The nanobody covered a mostly helical surface of its target, an ATPase with chaperone activity from Burkholderiales, where leucines lay among charged side chains and a histidine, with a short nonpolar loop alongside. All structures and outcomes here were computed rather than measured, with effects on binding inferred from modelled complexes.

Target sequence, possibly a single domain of the protein: MSDEYQIHVPPSFYALYTDARQRLTVPLAELRQRSELCEDLAQHLSERAAAQHFGTGASTGSVLADCLRGLQAGPVVTPAEAVWVVHRLAELLGWPFLEPDDGQASAGD

Starting nanobody: QVQLVESGGGLVQAEGSLRLSCLVSGDVSSYIIMGWYRQAPGKQREFVARIWNDGDTYYADSVRGRFTISKDNSKKTLYLQMGSLQPEDTAVYYCRLLARRRYWGQGTQVTVSS

Modelled complex:
Amino acid sequence: MSDEYQIHVPPSFYALYTDARQRLTVPLAELRQRSELCEDLAQHLSERAAAQHFGTGASTGSVLADCLRGLQAGPVVTPAEAVWVVHRLAELLGWPFLEPDDGQASAGD
Amino acid sequence: QVQLVESGGGLVQAEGSLRLSCLVSGDVSSYIIMGWYRQAPGKQREFVARIWNDGDTYYADSVRGRFTISKDNSKKTLYLQMGSLQPEDTAVYYCRLLARRRYWGQGTQVTVSS
Repeated sequence: MSDEYQIHVPPSFYALYTDARQRLTVPLAELRQRSELCEDLAQHLSERAAAQHFGTGASTGSVLADCLRGLQAGPVVTPAEAVWVVHRLAELLGWPFLEPDDGQASAGD
Repeated sequence: QVQLVESGGGLVQAEGSLRLSCLVSGDVSSYIIMGWYRQAPGKQREFVARIWNDGDTYYADSVRGRFTISKDNSKKTLYLQMGSLQPEDTAVYYCRLLARRRYWGQGTQVTVSS
């Protein structure tokens, strides 16, 4: 067993980097580096997002949308990673996250 | 090829001041966050201060009011102004950069004697 076997990557993040046969599309070490960066971003953004929501009264939905736009506008993360980060920060805050879905009714905010 | 090099550490008396610098060398076209962490002997590395690329700052409670983080983008340098230093501030201080990858410096020792 390699030492890399002991590092946990969330299944939802792992899925971003698999092909149709569920094989990694990047080296495992890169997957881990990206996962750690994205978790760090989610943790840091959750702090700012909470401050924005409670400090300005902006809705949780609008705060999450702004975070997503900011991440997608820059080159630090991929578009798929940006969605993962925003979903993760919503989990950390206990906020609803509206996933893209053509038939699903919005929960509000 | 990105490197973070800290400087400005040393031995200082309690209630003294130090200014740490972290030079970012190499090709970093964009970043989200820079920050300072510290690690005392036998303890886990802990957060000290962070600055976002837009200038927003955040501090650990233990240093709020005593330490000031700042940056100079033209010099690619991050700073930590440390005032009212106490023996419990003794640690190796690390610079951190969150960009397309996460980068750490090698650290600079700060020792505060009573």

Numbering ran sequentially along each chain, without an antibody scheme. At the start, the binder's CDR1 touched target L41, H44, P75 and V76. CDR2 faced the helical stretch from target H44 to R48, and CDR3 covered target Q33 to D40. Each round was compared with the parent sequence, meaning the best design up to that point.

Round 1 made the CDR3 replacement L98→W, which underperformed the parent sequence by a wide margin in silico. Binder L98 had rested against target L37. The tryptophan variant could not be placed reliably on the target, so crowding by the larger ring was only a possible explanation.

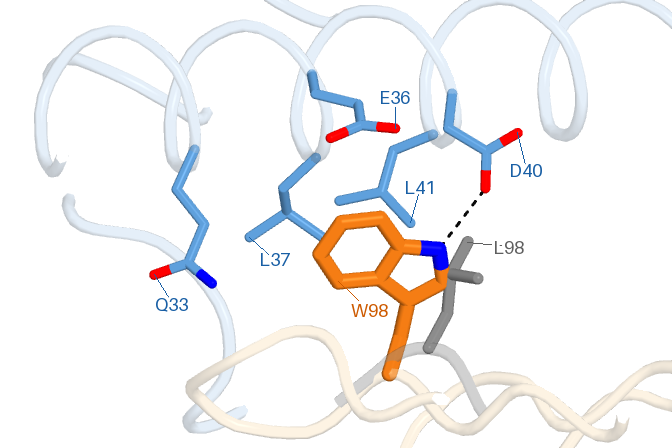
L98→W near target Q33, E36, L37, D40 and L41, with the old side chain gray, the new one orange and target residues blue. In every panel, a dashed line is a polar contact in that particular model; only those that persist from model to model count as bonds in the text.

Round 2, R50→S in CDR2, was predicted to strengthen binding and was carried forward. The arginine had packed against and hydrogen-bonded to target H44 while forming a salt bridge with target E47. Serine only grazed H44. Since the design improved while losing contacts, the long arginine may have cost more to accommodate than its interactions repaid.

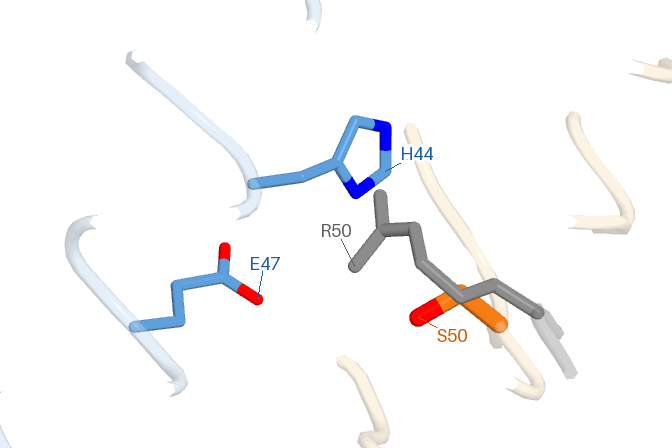
R50→S beside target H44 and E47.

Round 3 repeated L98→W on the new parent sequence and gave a predicted loss. The tryptophan kept leucine's contact with target L37, reached target D40, L41 and H44, and hydrogen-bonded to D40. These added contacts did not explain the result.

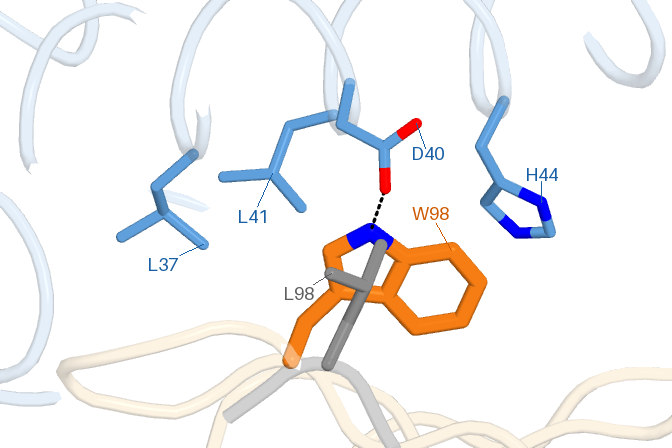
L98→W among target L37, D40, L41 and H44.

In round 4, L98→Y was predicted to weaken binding greatly. Leucine's nonpolar contact with target L37 gave way to a complex too uncertain to interpret. Tyrosine is longer, flatter and more polar, but which property mattered was unclear.

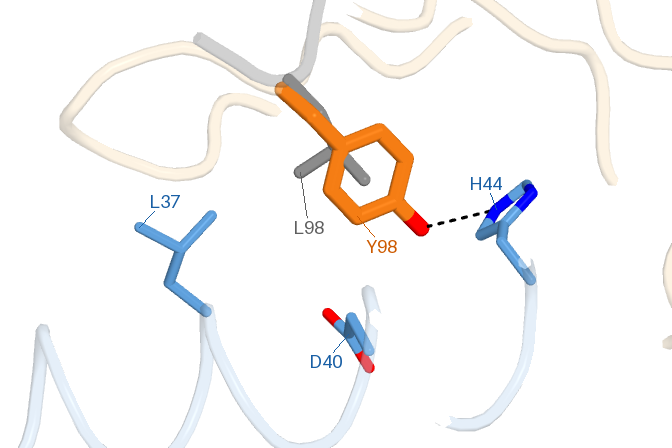
L98→Y with target L37, D40 and H44.

Round 5 combined N53→S + L98→W and underperformed in silico. Binder position 53, in CDR2, had no consistent contact with the target as either residue. W98 lay against target L37, D40 and H44, again hydrogen-bonding to D40. The outcome resembled that of tryptophan alone, suggesting that the serine changed little.

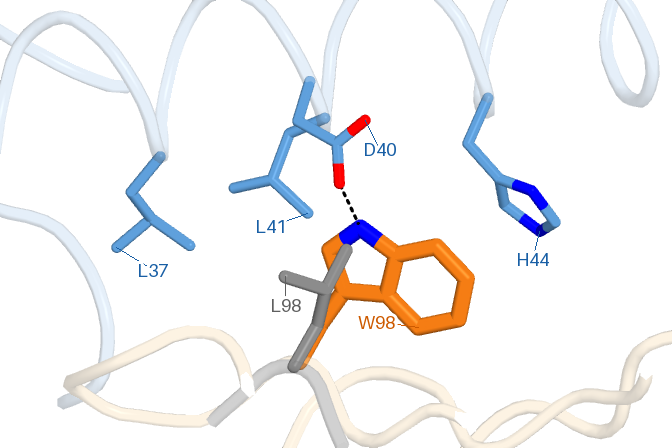
The L98→W replacement beside target L37, D40, L41 and H44.

Round 6, Y59→L + L98→W, brought a predicted loss. Neither residue at binder position 59, in CDR2, engaged the target steadily, while W98 hydrogen-bonded to target D40 and leaned on L41 and H44. Elsewhere, binder I32 reached target L71, binder W52 traded target H44 for G70, and binder Y58 traded target E47 for A51. The salt bridge from binder D54 to target R48 disappeared. No single part of this rearrangement could be blamed.

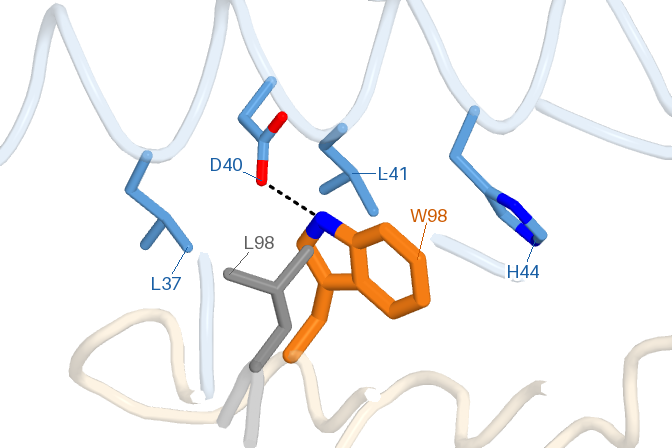
L98→W shown with target L37, D40, L41 and H44.

Round 7 paired W52→Y + Y58→G in CDR2 and outperformed the parent sequence in silico, so both replacements were kept. Binder W52 had covered target H44, L45 and R48. Tyrosine retained the packing against L45 and R48 and hydrogen-bonded to the backbone of H44. Glycine at binder position 58 gave up the old ring's contacts with target E47 and R48, and binder L98 now also reached target L41. A less bulky CDR2 may have settled more easily against the helix, although neither replacement was tested alone.

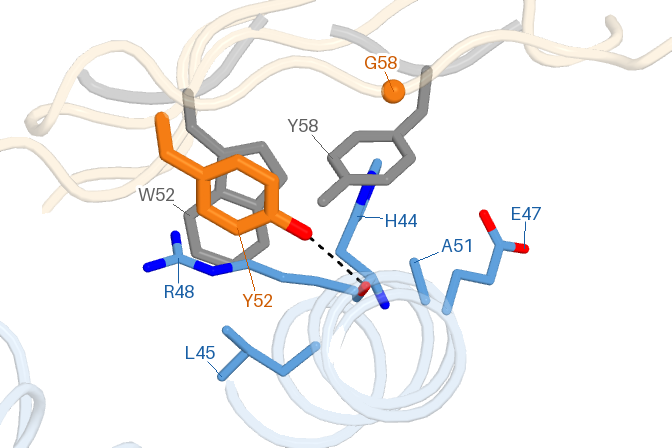
W52→Y + Y58→G facing target H44, L45, E47, R48 and A51.

Round 8 introduced A99→L in CDR3, with a large predicted loss. The alanine had lightly brushed target L37 and V76, and the leucine variant had no dependable placement. Such light contact evidently did not guarantee room for a branched side chain between the target's helix and loop.

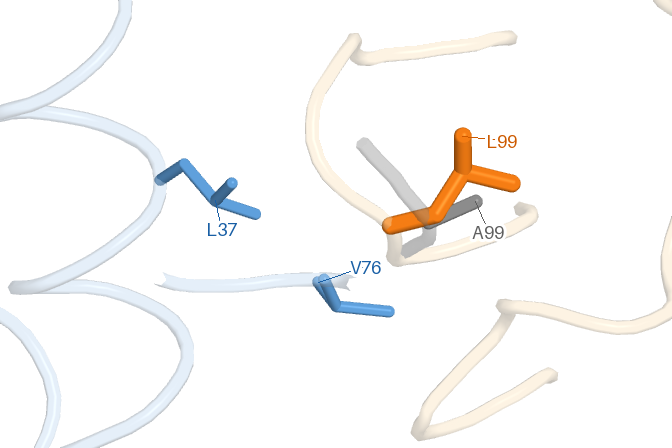
A99→L overlaid on the parent's pose, near target L37 and V76.

In round 9, Y52→D underperformed severely in silico. It removed the tyrosine that had packed against target L45 and R48 and bonded to the H44 backbone. Aspartate could in principle pair with R48, but no trustworthy arrangement emerged, perhaps because a short charged group could not replace the ring's broad surface.

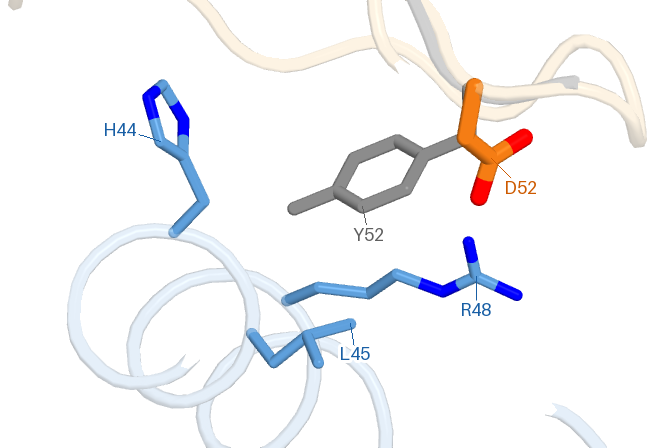
Y52→D overlaid on the parent's pose, with target H44, L45 and R48.

Round 10, R100→G in CDR3, was predicted to weaken binding sharply. The binder's backbone hydrogen bond to target R34 survived, but the arginine's bond to the backbone of target P75 was lost. That missing link to the loop, or the added flexibility of glycine, may have loosened CDR3.

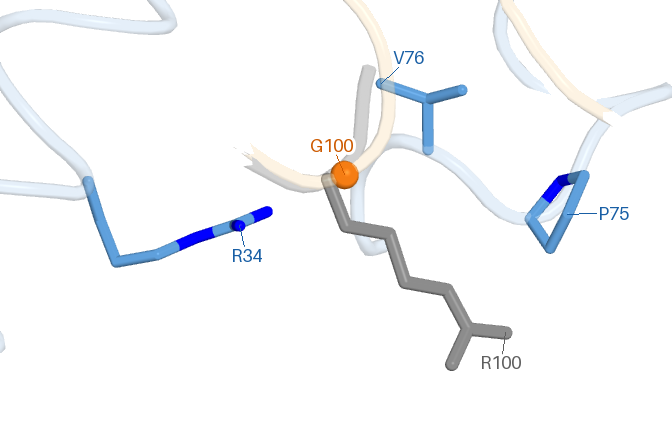
R100→G near target R34, P75 and V76.

Round 11 applied L98→W to the parent sequence carrying S50, Y52 and G58, and produced a predicted gain that was carried forward. Where leucine had touched target L37 and L41, tryptophan packed against L41 and H44 and hydrogen-bonded to D40. An indole can serve such a mixed patch, offering both a nonpolar face and an NH donor.

The nanobody also shifted on the target. Its framework Y37 met target H44 and hydrogen-bonded to E47, and its framework F47 settled against target E47. In exchange, binder Y52 lost its bond to the target H44 backbone, binder D54 its salt bridge to target R48, and binder R100 its backbone bond to target R34. Only W52→Y + Y58→G distinguished this variant from that of round 3, so the pair apparently allowed a pose in which tryptophan was useful.

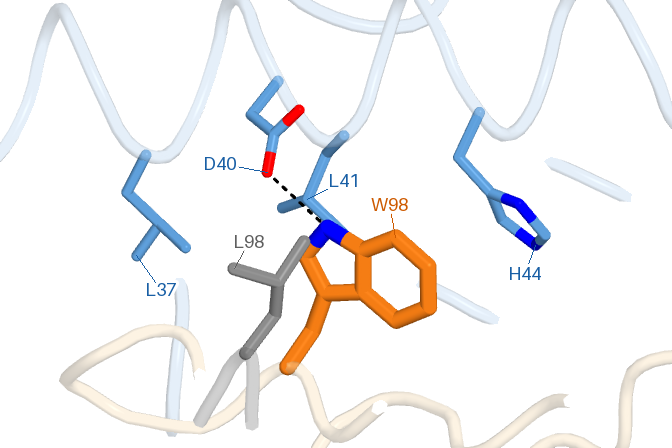
L98→W against target L37, D40, L41 and H44.

Round 12 tested T57→S + R102→H, and the predicted loss was large. In the parent, the backbone of CDR2 residue T57 had bonded to target R48, while CDR3 residue R102 lay across target L37 and formed salt bridges with E36 and D40. The variant's placement was unresolved. Histidine, shorter and mostly neutral, seemed a poor partner for those acids, but its effect could not be separated from the serine's.

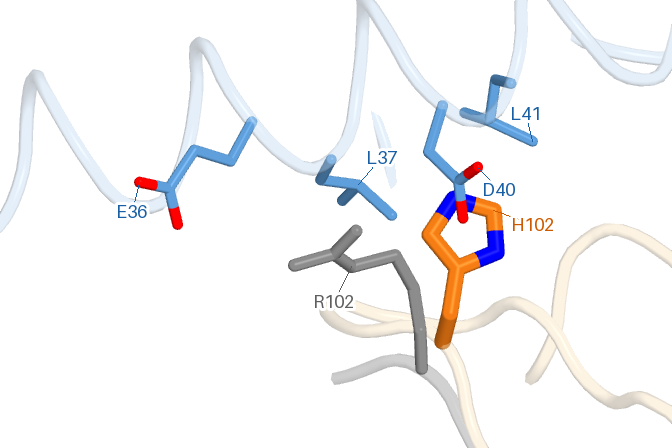
R102→H overlaid on the parent's pose, beside target E36, L37, D40 and L41.

With I32→F in CDR1, round 13 fell far short of the parent sequence in silico. Phenylalanine kept isoleucine's contacts with target L41 and V76 and added G70 and L71. However, binder S50 lost its backbone bond to target R48, and framework R64 left target T56. The larger ring may have levered the binder away at other parts of the interface.

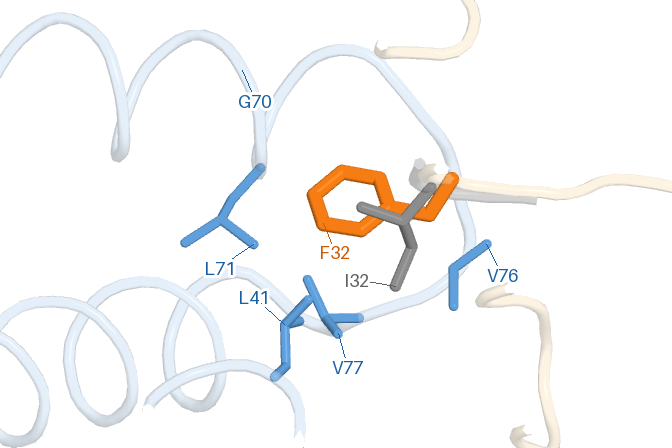
I32→F among target L41, G70, L71, V76 and V77.

Round 14 returned to Y52→D, now alongside W98, and binding was predicted to weaken greatly. Tyrosine had rested on target R48 and G70, whereas aspartate formed a salt bridge with R48. Meanwhile, binder D56 exchanged its own salt bridge to that arginine for a backbone hydrogen bond, and binder S50 and T57 lost their backbone bonds to it. The new charge appeared to disrupt an existing network while also sacrificing aromatic packing.

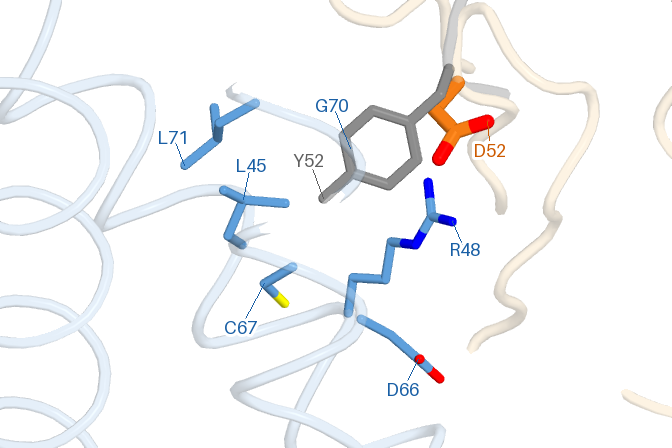
Y52→D with target L45, R48, D66, C67, G70 and L71.

Round 15, G58→Q + R96→Y, underperformed heavily in silico. Binder G58 had only skimmed target R48, and R96 in CDR3 had formed a salt bridge with target D40. The variant gave no reliable complex. Renewed bulk in CDR2, the missing positive charge, or both could have been responsible.

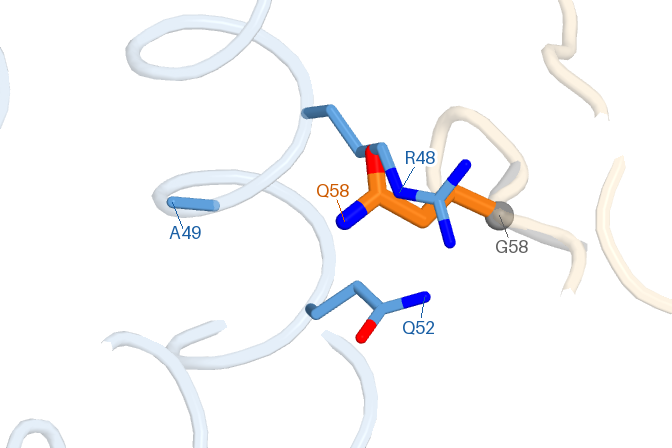
G58→Q overlaid on the parent's pose, near target R48, A49 and Q52.

In round 16, T57→D left predicted binding essentially unchanged, and the parent sequence was retained. Binder position 57 lost its backbone bond to target R48, but neighbouring D56 gained one. Binder R64 came away from target T56, while binder R100 no longer sat near the like charge of target R34. These changes may have roughly cancelled.

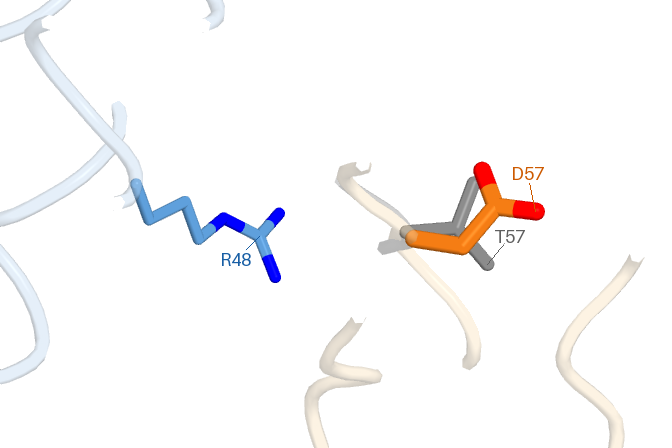
T57→D beside target R48.

The best design overall came from round 11, carried R50→S + W52→Y + Y58→G + L98→W, and far outperformed the starting nanobody in silico, with a confidently modelled interface.

Final sequence: QVQLVESGGGLVQAEGSLRLSCLVSGDVSSYIIMGWYRQAPGKQREFVASIYNDGDTGYADSVRGRFTISKDNSKKTLYLQMGSLQPEDTAVYYCRLWARRRYWGQGTQVTVSS

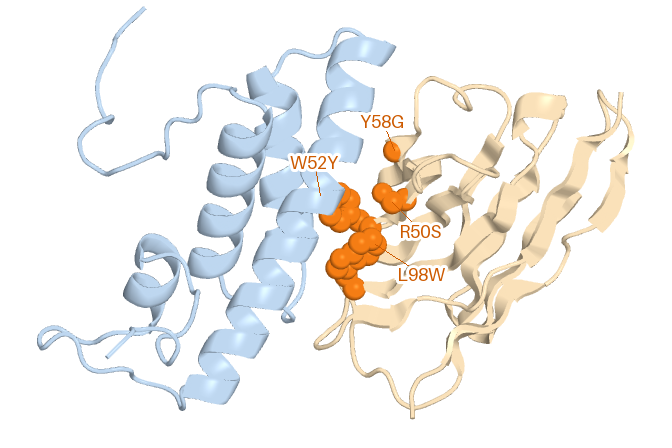
The whole final complex, with the target pale blue, the binder pale orange and side chains that differ from the start as orange spheres.

Taken together, the predictions favored a binder with arginines at 96 and 102 facing target D40, the latter also reaching E36, although neither was replaced on its own. They favored a moderately sized nonpolar isoleucine at 32 against target L41 and V76, and an aromatic residue at 52 against target R48. That target arginine was also held by a salt bridge from binder D56 and by the backbones of S50 and T57. A small serine was preferred to arginine at 50, and glycine at 58 was favored together with Y52. Only with this slimmer CDR2 did tryptophan at 98 help, spanning target D40, L41 and H44 as framework Y37 and F47 closed onto target H44 and E47.

The predictions disfavored extra bulk at binder positions 32 and 99, aspartate at 52, glycine at 100 and, in the one background tested, tyrosine at 98. Added local contacts were a poor guide on this surface, where the favored side chains were those that suited the pose of the whole binder.